# Nanobody mutations at the helical face of a SLATT domain-containing protein

The starting design was a 115-residue nanobody that lay across a largely helical surface of its target, a SLATT domain-containing protein, using all three complementarity-determining regions (CDRs) and part of its framework. All structures and effects on binding described here were computed, and none was measured.

Target sequence: MSLIPAGLPESHQSIAAEADRIHESALWSAQGQFEQAKLWRLINLFLGVPAAALAAISGGTALGGDLGIWPGVLALISAALTATLTTVNASRRMTQAQASANAYLQLQTAARQFLTIDLADLTREDARDALRNLTNSRDELNKTSDPPGRLAYKKSKKNISGGGQNYSADGDE

Starting nanobody: QVQLQESGGGLVQAGGSLRLSCAVSGITVDLLITYWYRQAPGKQRELVAIIYLFGYITYADSAKGRFTISRDNTKNTVYLQMDNLKPEDTAVYYCNAIYAPDQYWGQGTQVTVSS

The two are predicted to dock like this:
């Protein structure tokens, strides 16, 4: 829920509120990237396992005789699945989504450490500078972590446009 | 798995310089948000500097203009260059890093500044 310390001076309360929003936003972005990684893992499995199975069946039927065209048909289907898997590069996209998710979790944890440990020990000016750097880090992650093309999970944009504020928005919590 | 090892502390005259090192094993430093804290005897730990994922840097007021945090990805090390040292900088300096969900701390290195 909220990580804002009790008894915080008023000079720090707005800074704490913004950092808590970054904490929540980073968590939502990490969840989106993990879901994207799961999607690419499933795509990799559903193309790769059938491709391997069809290649094995094609080889077995070819060794067993020359009855019809079935070994060749199965081999062509396997090759098409493999080519599709290679072309969409699902393994690379899965790895990139996992790396992005981990980076958002690092940001989420840094915002937590700021709120629970550092904020009380910082002057207002230093706390604002740290908040700016958290914000800058989030913005860089958003630029470099966008999925290729549009994905089914655009929940963060929907939450923003729906409320005008993305703070503690109704979601899959 | 992730381990932090500080080095470079010691005794130095006021006005002098030291460079502290935080060698990281188990992960590359560009995946970490890394902090330097210090704690003088009988005082609470205080933040000195932060380096974020994309190289954004925050300094505490006590460090601004005198200390510089940096990292070297080829040596997998985070540095704290401390210039124009004062006796009030005398403390144990700790390296701290976040790799979610965990935090990691080094053992600390003593810096003593004589007048």
């Amino acid at each position: 829920m909220s990580l804002i310390p009790a008894g915080l001076p008023e000079s720090h309360q707005s800074i704490a509120a913004e950092a808590d929003r970054i904490h929540e936003s980073a968590l939502w972005s990490a969840q989106g990237q993990f879901e994207q990684a799961k999607l690419w893992r499933l795509i990799n499995l559903f193309l790769g396992v059938p491709a391997a199975a069809l290649a094995a069946i094609s080889g077995g039927t070819a060794l067993g005789g020359d009855l019809g065209i079935w070994p060749g048909v199965l081999a062509l289907i396997s090759a098409a699945l493999t080519a599709t898997l290679t072309t969409v590069n699902a393994s690379r996209r899965m790895t990139q989504a996992q790396a992005s998710a981990n980076a958002y979790l690092q940001l989420q944890t840094a915002a937590r450490q700021f709120l629970t440990i550092d904020l009380a020990d910082l002057t207002r000016e230093d706390a604002r500078d740290a908040l700016r750097n958290l914000t800058n880090s989030r913005d860089e992650l958003n630029k470099t972590s966008d999925p290729p093309g549009r994905l089914a999970y655009k929940k963060s944009k929907k939450n923003i446009s729906g409320g005008g504020q993305n703070y503690s928005a109704d979601g899959d919590e | 798995q992730v381990q932090l090892q500080e080095s470079g502390g010691g005794l130095v005259q006021a006005g002098g310089s030291l460079r502290l090192s935080c060698a990281v094993s188990g992960i590359t430093v560009d995946l970490l948000i890394t902090y330097w804290y210090r704690q003088a005897p009988g005082k609470q730990r205080e933040l000195v500097a932060i380096i974020y994922l994309f190289g954004y840097i925050t300094y505490a007021d006590s460090a601004k203009g005198r200390f510089t945090i940096s990292r070297d990805n080829t040596k997998n090390t985070v540095y704290l260059q401390m210039d124009n040292l004062k006796p009030e900088d005398t403390a144990v300096y700790y390296c701290n890093a976040i790799y979610a969900p965990d935090q990691y701390w080094g053992q600390g290195t003593q810096v003593t500044v004589s007048s």

Residues are numbered sequentially along each chain, without an antibody numbering scheme. The binder's CDR1 and CDR3 met the target helix bearing Gln106 and Gln113, while CDR2 lay mainly along the stretch from Asp129 to Leu141. In the framework, binder Tyr37 hydrogen-bonded to target Gln113 and Asp118, and binder Lys64 formed a salt bridge with target Asp126.

## 1. Positions 33, 54 and 99

A candidate with glutamate in place of Ile33, tryptophan in place of Phe54 and histidine in place of Tyr99 was predicted to destabilize the complex. Binder Ile33 and Tyr99 had rested on target Gln106, and Phe54 on target Ser137, Glu140 and Leu141. No reliable binding arrangement emerged, and the loss could not be assigned to one mutation.

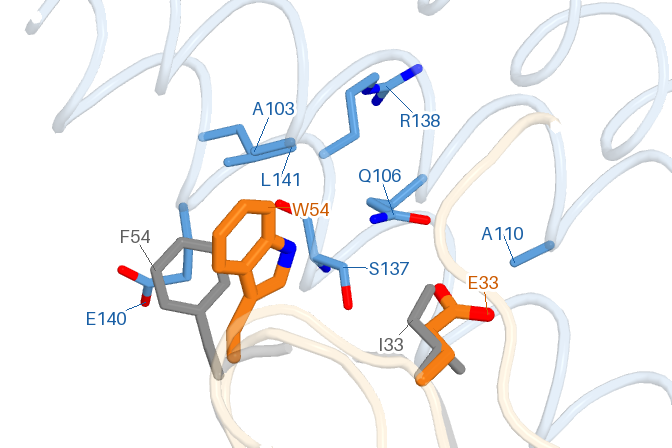
Tryptophan in place of Phe54 and glutamate in place of Ile33, overlaid on the starting pose near target Gln106, Glu140 and Leu141, with old side chains gray, new ones orange and target residues blue. Dashes in these pictures mark polar contacts in a single prediction; the discussion ignores those that don't recur across predictions.

## 2. Position 98

Glutamine in place of Ile98 also destabilized the modelled complex. This CDR3 isoleucine had lain against target Thr109, Ala110 and Gln113. The new contacts were uncertain, but a polar amide probably suited the threonine and alanine methyl groups less well.

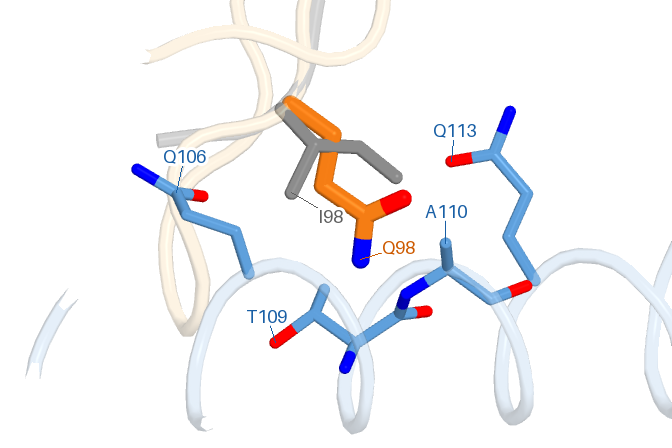
Glutamine in place of Ile98, overlaid on the starting pose beside target Thr109, Ala110 and Gln113.

## 3. Positions 56, 57 and 98

Together, arginine in place of Tyr56, alanine in place of Ile57 and valine in place of Ile98 were predicted to destabilize the complex. Binder Tyr56 had covered target Asn133, Asn136 and Glu140, hydrogen-bonding to the last. Binder Ile57 had bonded to target Asn133 through its backbone, which alanine could in principle also do, while valine shortened the side chain facing target Thr109. The candidate could not be placed confidently, leaving these effects unresolved.

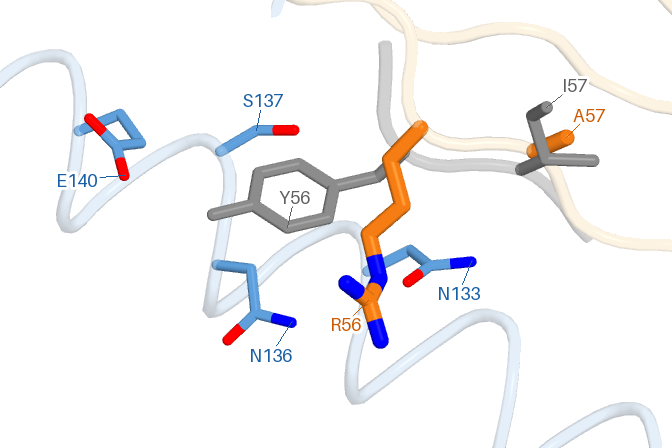
Arginine in place of Tyr56 and alanine in place of Ile57, overlaid on the starting pose near target Asn133 and Glu140.

## 4. Position 54

With asparagine in place of Phe54, the predicted complex was destabilized. The model gave no dependable pose, but the small amide plausibly could not replace the ring's broad contact with target Glu140 and Leu141.

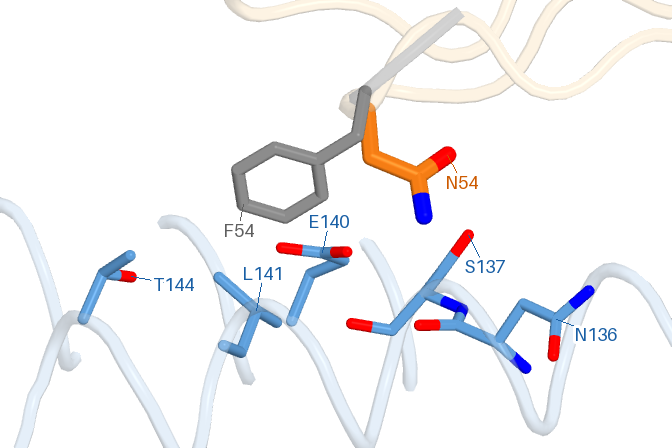
Asparagine in place of Phe54, overlaid on the starting pose near target Ser137, Glu140 and Leu141.

## 5. Position 103

Asparagine in place of Gln103 was predicted to stabilize the complex, and this candidate became the current lead. Both amides hydrogen-bonded to target Gln113, so the contacts alone did not explain the gain. The shorter side chain may have given up less freedom in forming that bond.

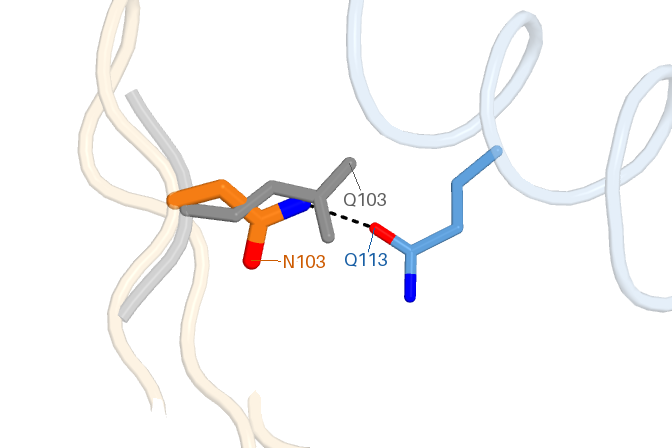
Asparagine in place of Gln103, beside target Gln113.

## 6. Position 56

Arginine in place of Tyr56 was predicted to destabilize the complex strongly relative to the new lead. Although arginine could in principle pair with target Glu140, no credible pose was found. A flexible, charged chain was apparently a poor substitute for a ring that supplied both packing and a hydrogen bond.

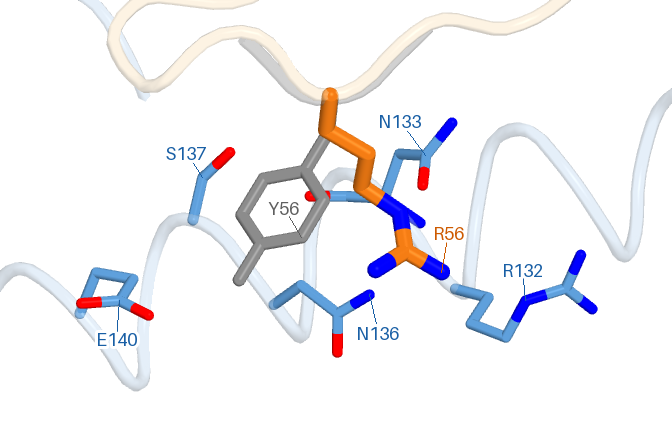
Arginine in place of Tyr56, overlaid on the lead's pose near target Asn133, Asn136 and Glu140.

## 7. Position 54

A large destabilization was computed for lysine in place of Phe54. In the current lead, the ring touched target Glu140 and Leu141. Lysine's contacts could not be established, but the result suggested that nonpolar coverage mattered more here than an opposite charge near the glutamate.

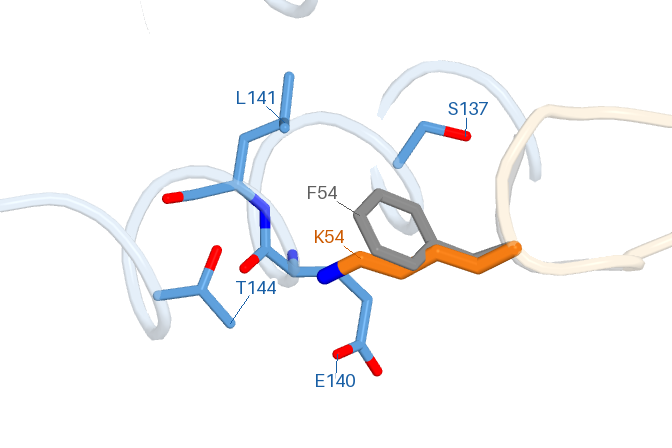
Lysine in place of Phe54, overlaid on the lead's pose near target Glu140 and Leu141.

## 8. Positions 31, 52 and 56

Combining isoleucine in place of Leu31, threonine in place of Tyr52 and leucine in place of Tyr56 greatly destabilized the modelled complex. The backbone of binder Leu31 had bonded to target Gln106, and both tyrosines had pressed against target Asn133. Losing two rings may have stripped that helix of cover, though the pose was uncertain and no mutation was isolated.

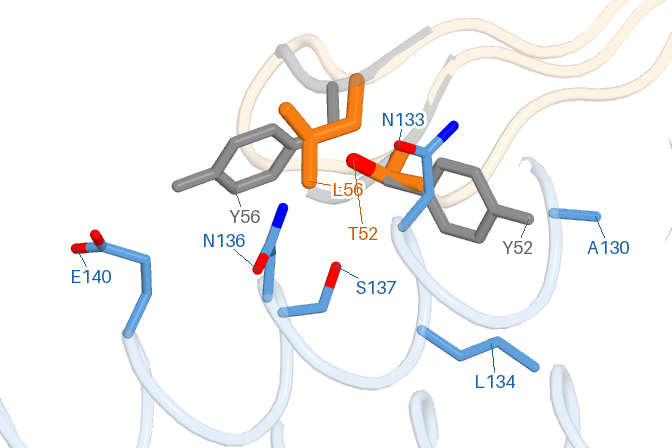
Leucine in place of Tyr56 and threonine in place of Tyr52, near target Asn133, Leu134 and Glu140.

## 9. Positions 32, 54 and 98

Alanine in place of Leu32, tryptophan in place of Phe54 and asparagine in place of Ile98 were jointly predicted to destabilize the complex severely. Binder Leu32 had only grazed target Gln106, whereas Phe54 had covered target Leu141 and Ile98 had met target Gln106, Thr109 and Ala110. No trustworthy pose resulted, but the two packing positions seemed likelier sources of the loss.

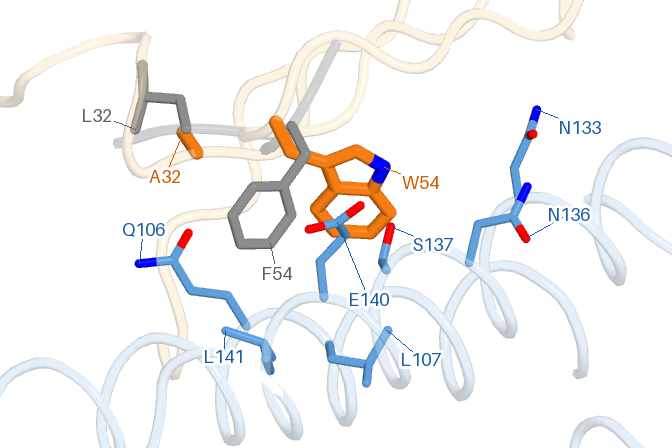
Tryptophan in place of Phe54 and alanine in place of Leu32, overlaid on the lead's pose near target Gln106, Glu140 and Leu141.

## 10. Position 100

Glutamine in place of Ala100 sharply destabilized the computed complex. The alanine had sat against target Leu105 and Gln106. Glutamine's placement was unclear, though burying an unpaired amide beside the leucine could have been costly.

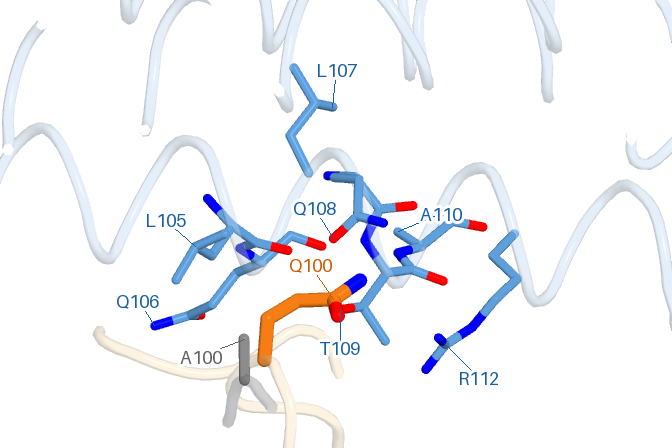
Glutamine in place of Ala100, overlaid on the lead's pose near target Leu105, Gln106 and Thr109.

## 11. Position 35

For proline in place of Tyr35, the prediction was a strongly destabilized complex with no well-defined pose. The tyrosine had leaned on target Gln113. Proline removed the aromatic ring and, lacking a backbone NH, may also have disturbed the nanobody's own β-sheet.

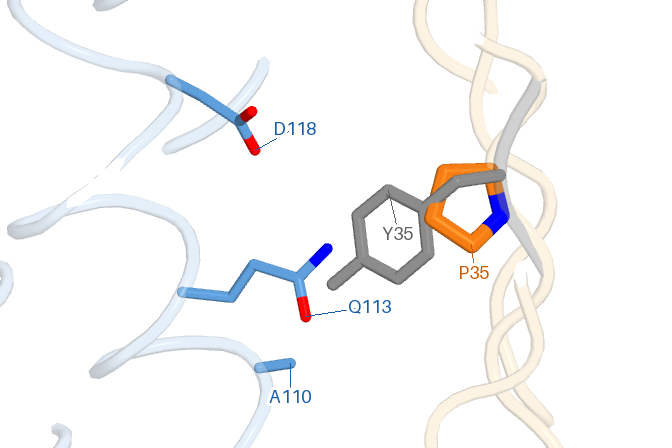
Proline in place of Tyr35, overlaid on the lead's pose near target Ala110, Gln113 and Asp118.

## 12. Position 58

Valine in place of Thr58 was predicted to destabilize the complex greatly. The threonine had hydrogen-bonded to target Asp129 and Asn133 and touched Ala130. Valine has nearly the same shape but no hydroxyl, so lost polar bonding was the likely cause, although no reliable pose confirmed this.

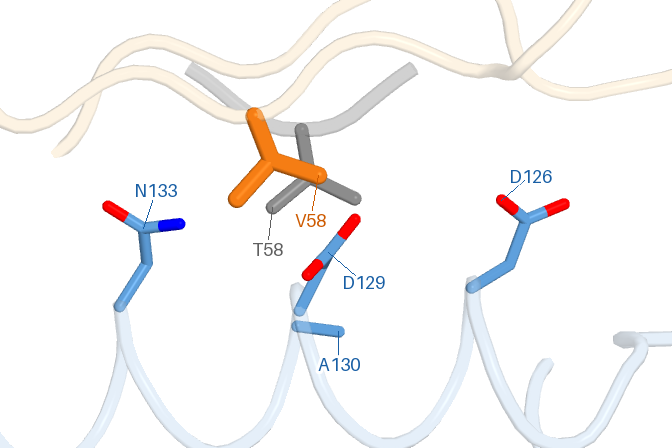
Valine in place of Thr58, near target Asp129, Ala130 and Asn133.

## 13. Position 52

Isoleucine in place of Tyr52 stabilized the modelled complex and joined Asn103 in the current lead. Like tyrosine, it contacted target Asn133 and Leu134, and a wholly nonpolar side chain may have suited the leucine better.

Elsewhere, binder Tyr37 reached target Ile117, and binder Leu53 gained contact with target Leu107 and a backbone hydrogen bond to Ser137. In exchange, binder Thr58 lost its bond to target Asp129, and binder Ile98 and Tyr99 withdrew from target Ala110 and Gln106, respectively.

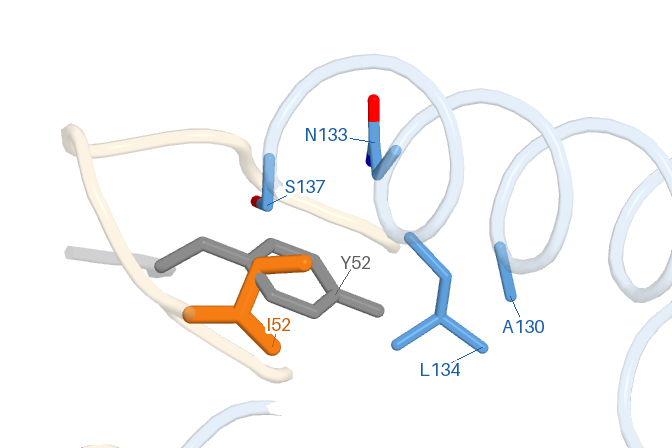
Isoleucine in place of Tyr52, near target Asn133, Leu134 and Ser137.

## 14. Positions 32, 35 and 52

Asparagine in place of Leu32, phenylalanine in place of Tyr35 and phenylalanine in place of Ile52 were predicted to stabilize the complex further, and all three entered the current lead. Binder Phe35 kept target Gln113 and added Ala110, while binder Phe52 kept target Asn133 and Leu134 and added Ala130. Binder Asn32, like the leucine, only brushed target Gln106.

Binder Thr58 regained its bond to target Asp129, and binder Ile98 its contact with target Gln106. Binder Leu53 traded target Gln106 and Leu107 for Leu141, and binder Tyr37 left target Ile117. Ring packing against the two alanines may have helped, but no single mutation could be credited.

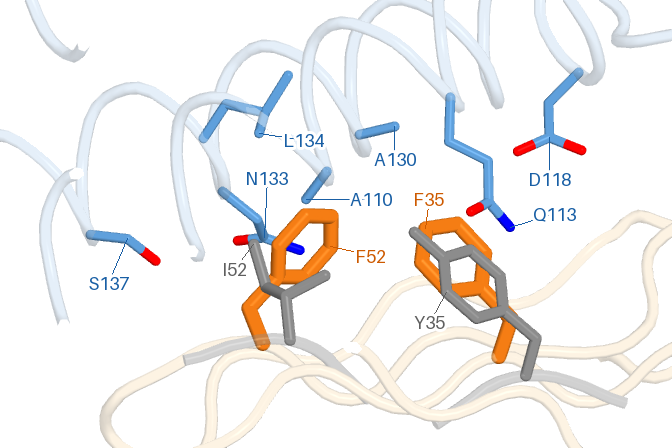
Phenylalanine in place of both Ile52 and Tyr35, near target Ala110, Gln113, Ala130 and Leu134.

## 15. Position 100

Tryptophan in place of Ala100 left predicted stability essentially unchanged and was not kept. It retained contact with target Leu105 but lost Gln106. Tolerance of so large a ring suggested that glutamine's earlier penalty arose from polarity rather than bulk.

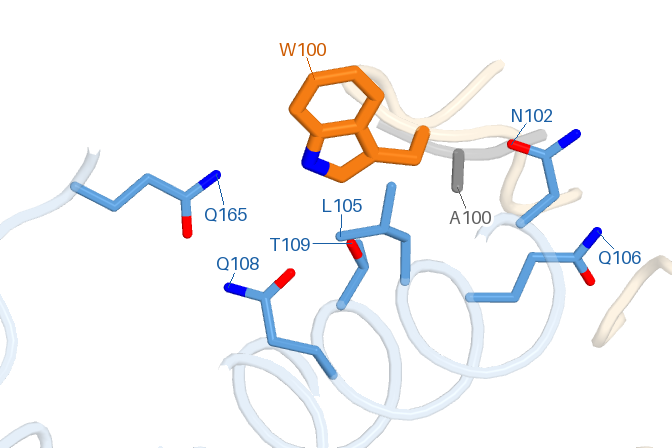
Tryptophan in place of Ala100, near target Asn102, Leu105 and Gln106.

## 16. Position 56

Introduced into the current lead, arginine in place of Tyr56 was again predicted to destabilize the complex strongly. The tyrosine had still spanned target Asn133, Asn136 and Glu140, and no convincing pose remained without it. The intervening gains apparently did not make it dispensable.

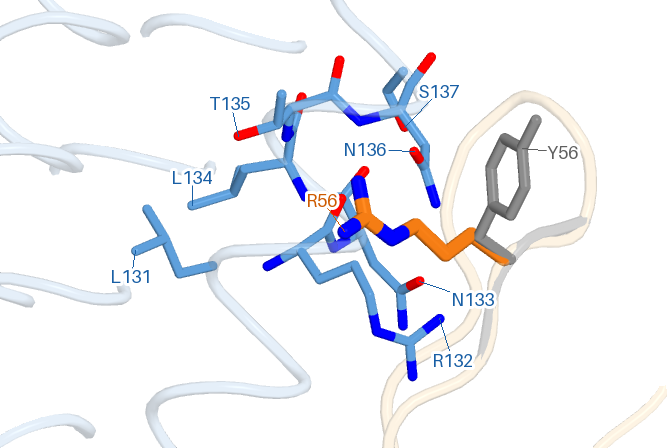
Arginine in place of Tyr56, overlaid on the lead's pose near target Arg132, Asn133 and Asn136.

## The best design and what the target favored

Candidate 14 was the best design, differing from the start by Asn32, Phe35, Phe52 and Asn103. Its complex was predicted to be far more stable than the starting one, although confidence in the modelled interface was moderate.

Final nanobody: QVQLQESGGGLVQAGGSLRLSCAVSGITVDLNITFWYRQAPGKQRELVAIIFLFGYITYADSAKGRFTISRDNTKNTVYLQMDNLKPEDTAVYYCNAIYAPDNYWGQGTQVTVSS

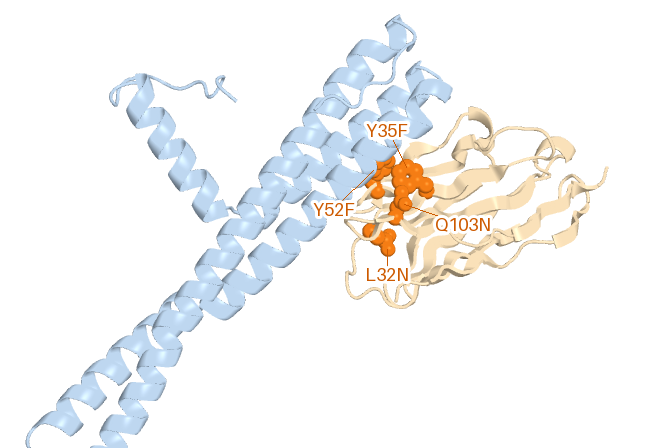
The whole final complex, with the target pale blue, the binder pale orange and side chains that differ from the start as orange spheres.

The predictions favored a binder whose CDR2 combined packing with hydrogen bonds: Tyr56 against target Asn133 and Glu140, Phe54 over target Leu141, a hydroxyl at position 58 near target Asp129 and Asn133, and nonpolar isoleucine or phenylalanine at 52 beside target Leu134. Along the other helix, they favored an aromatic ring at binder position 35, isoleucine at 98, a short amide at 103 for target Gln113, and alanine or tryptophan at 100. The framework contacts of binder Tyr37 and Lys64 persisted but were never tested by mutation.

The predictions argued against trading the binder's rings at 54 and 56 for positive charges, despite the nearby target glutamate. They also disfavored amides at binder positions 54, 98 and 100, valine at 58 and proline at 35.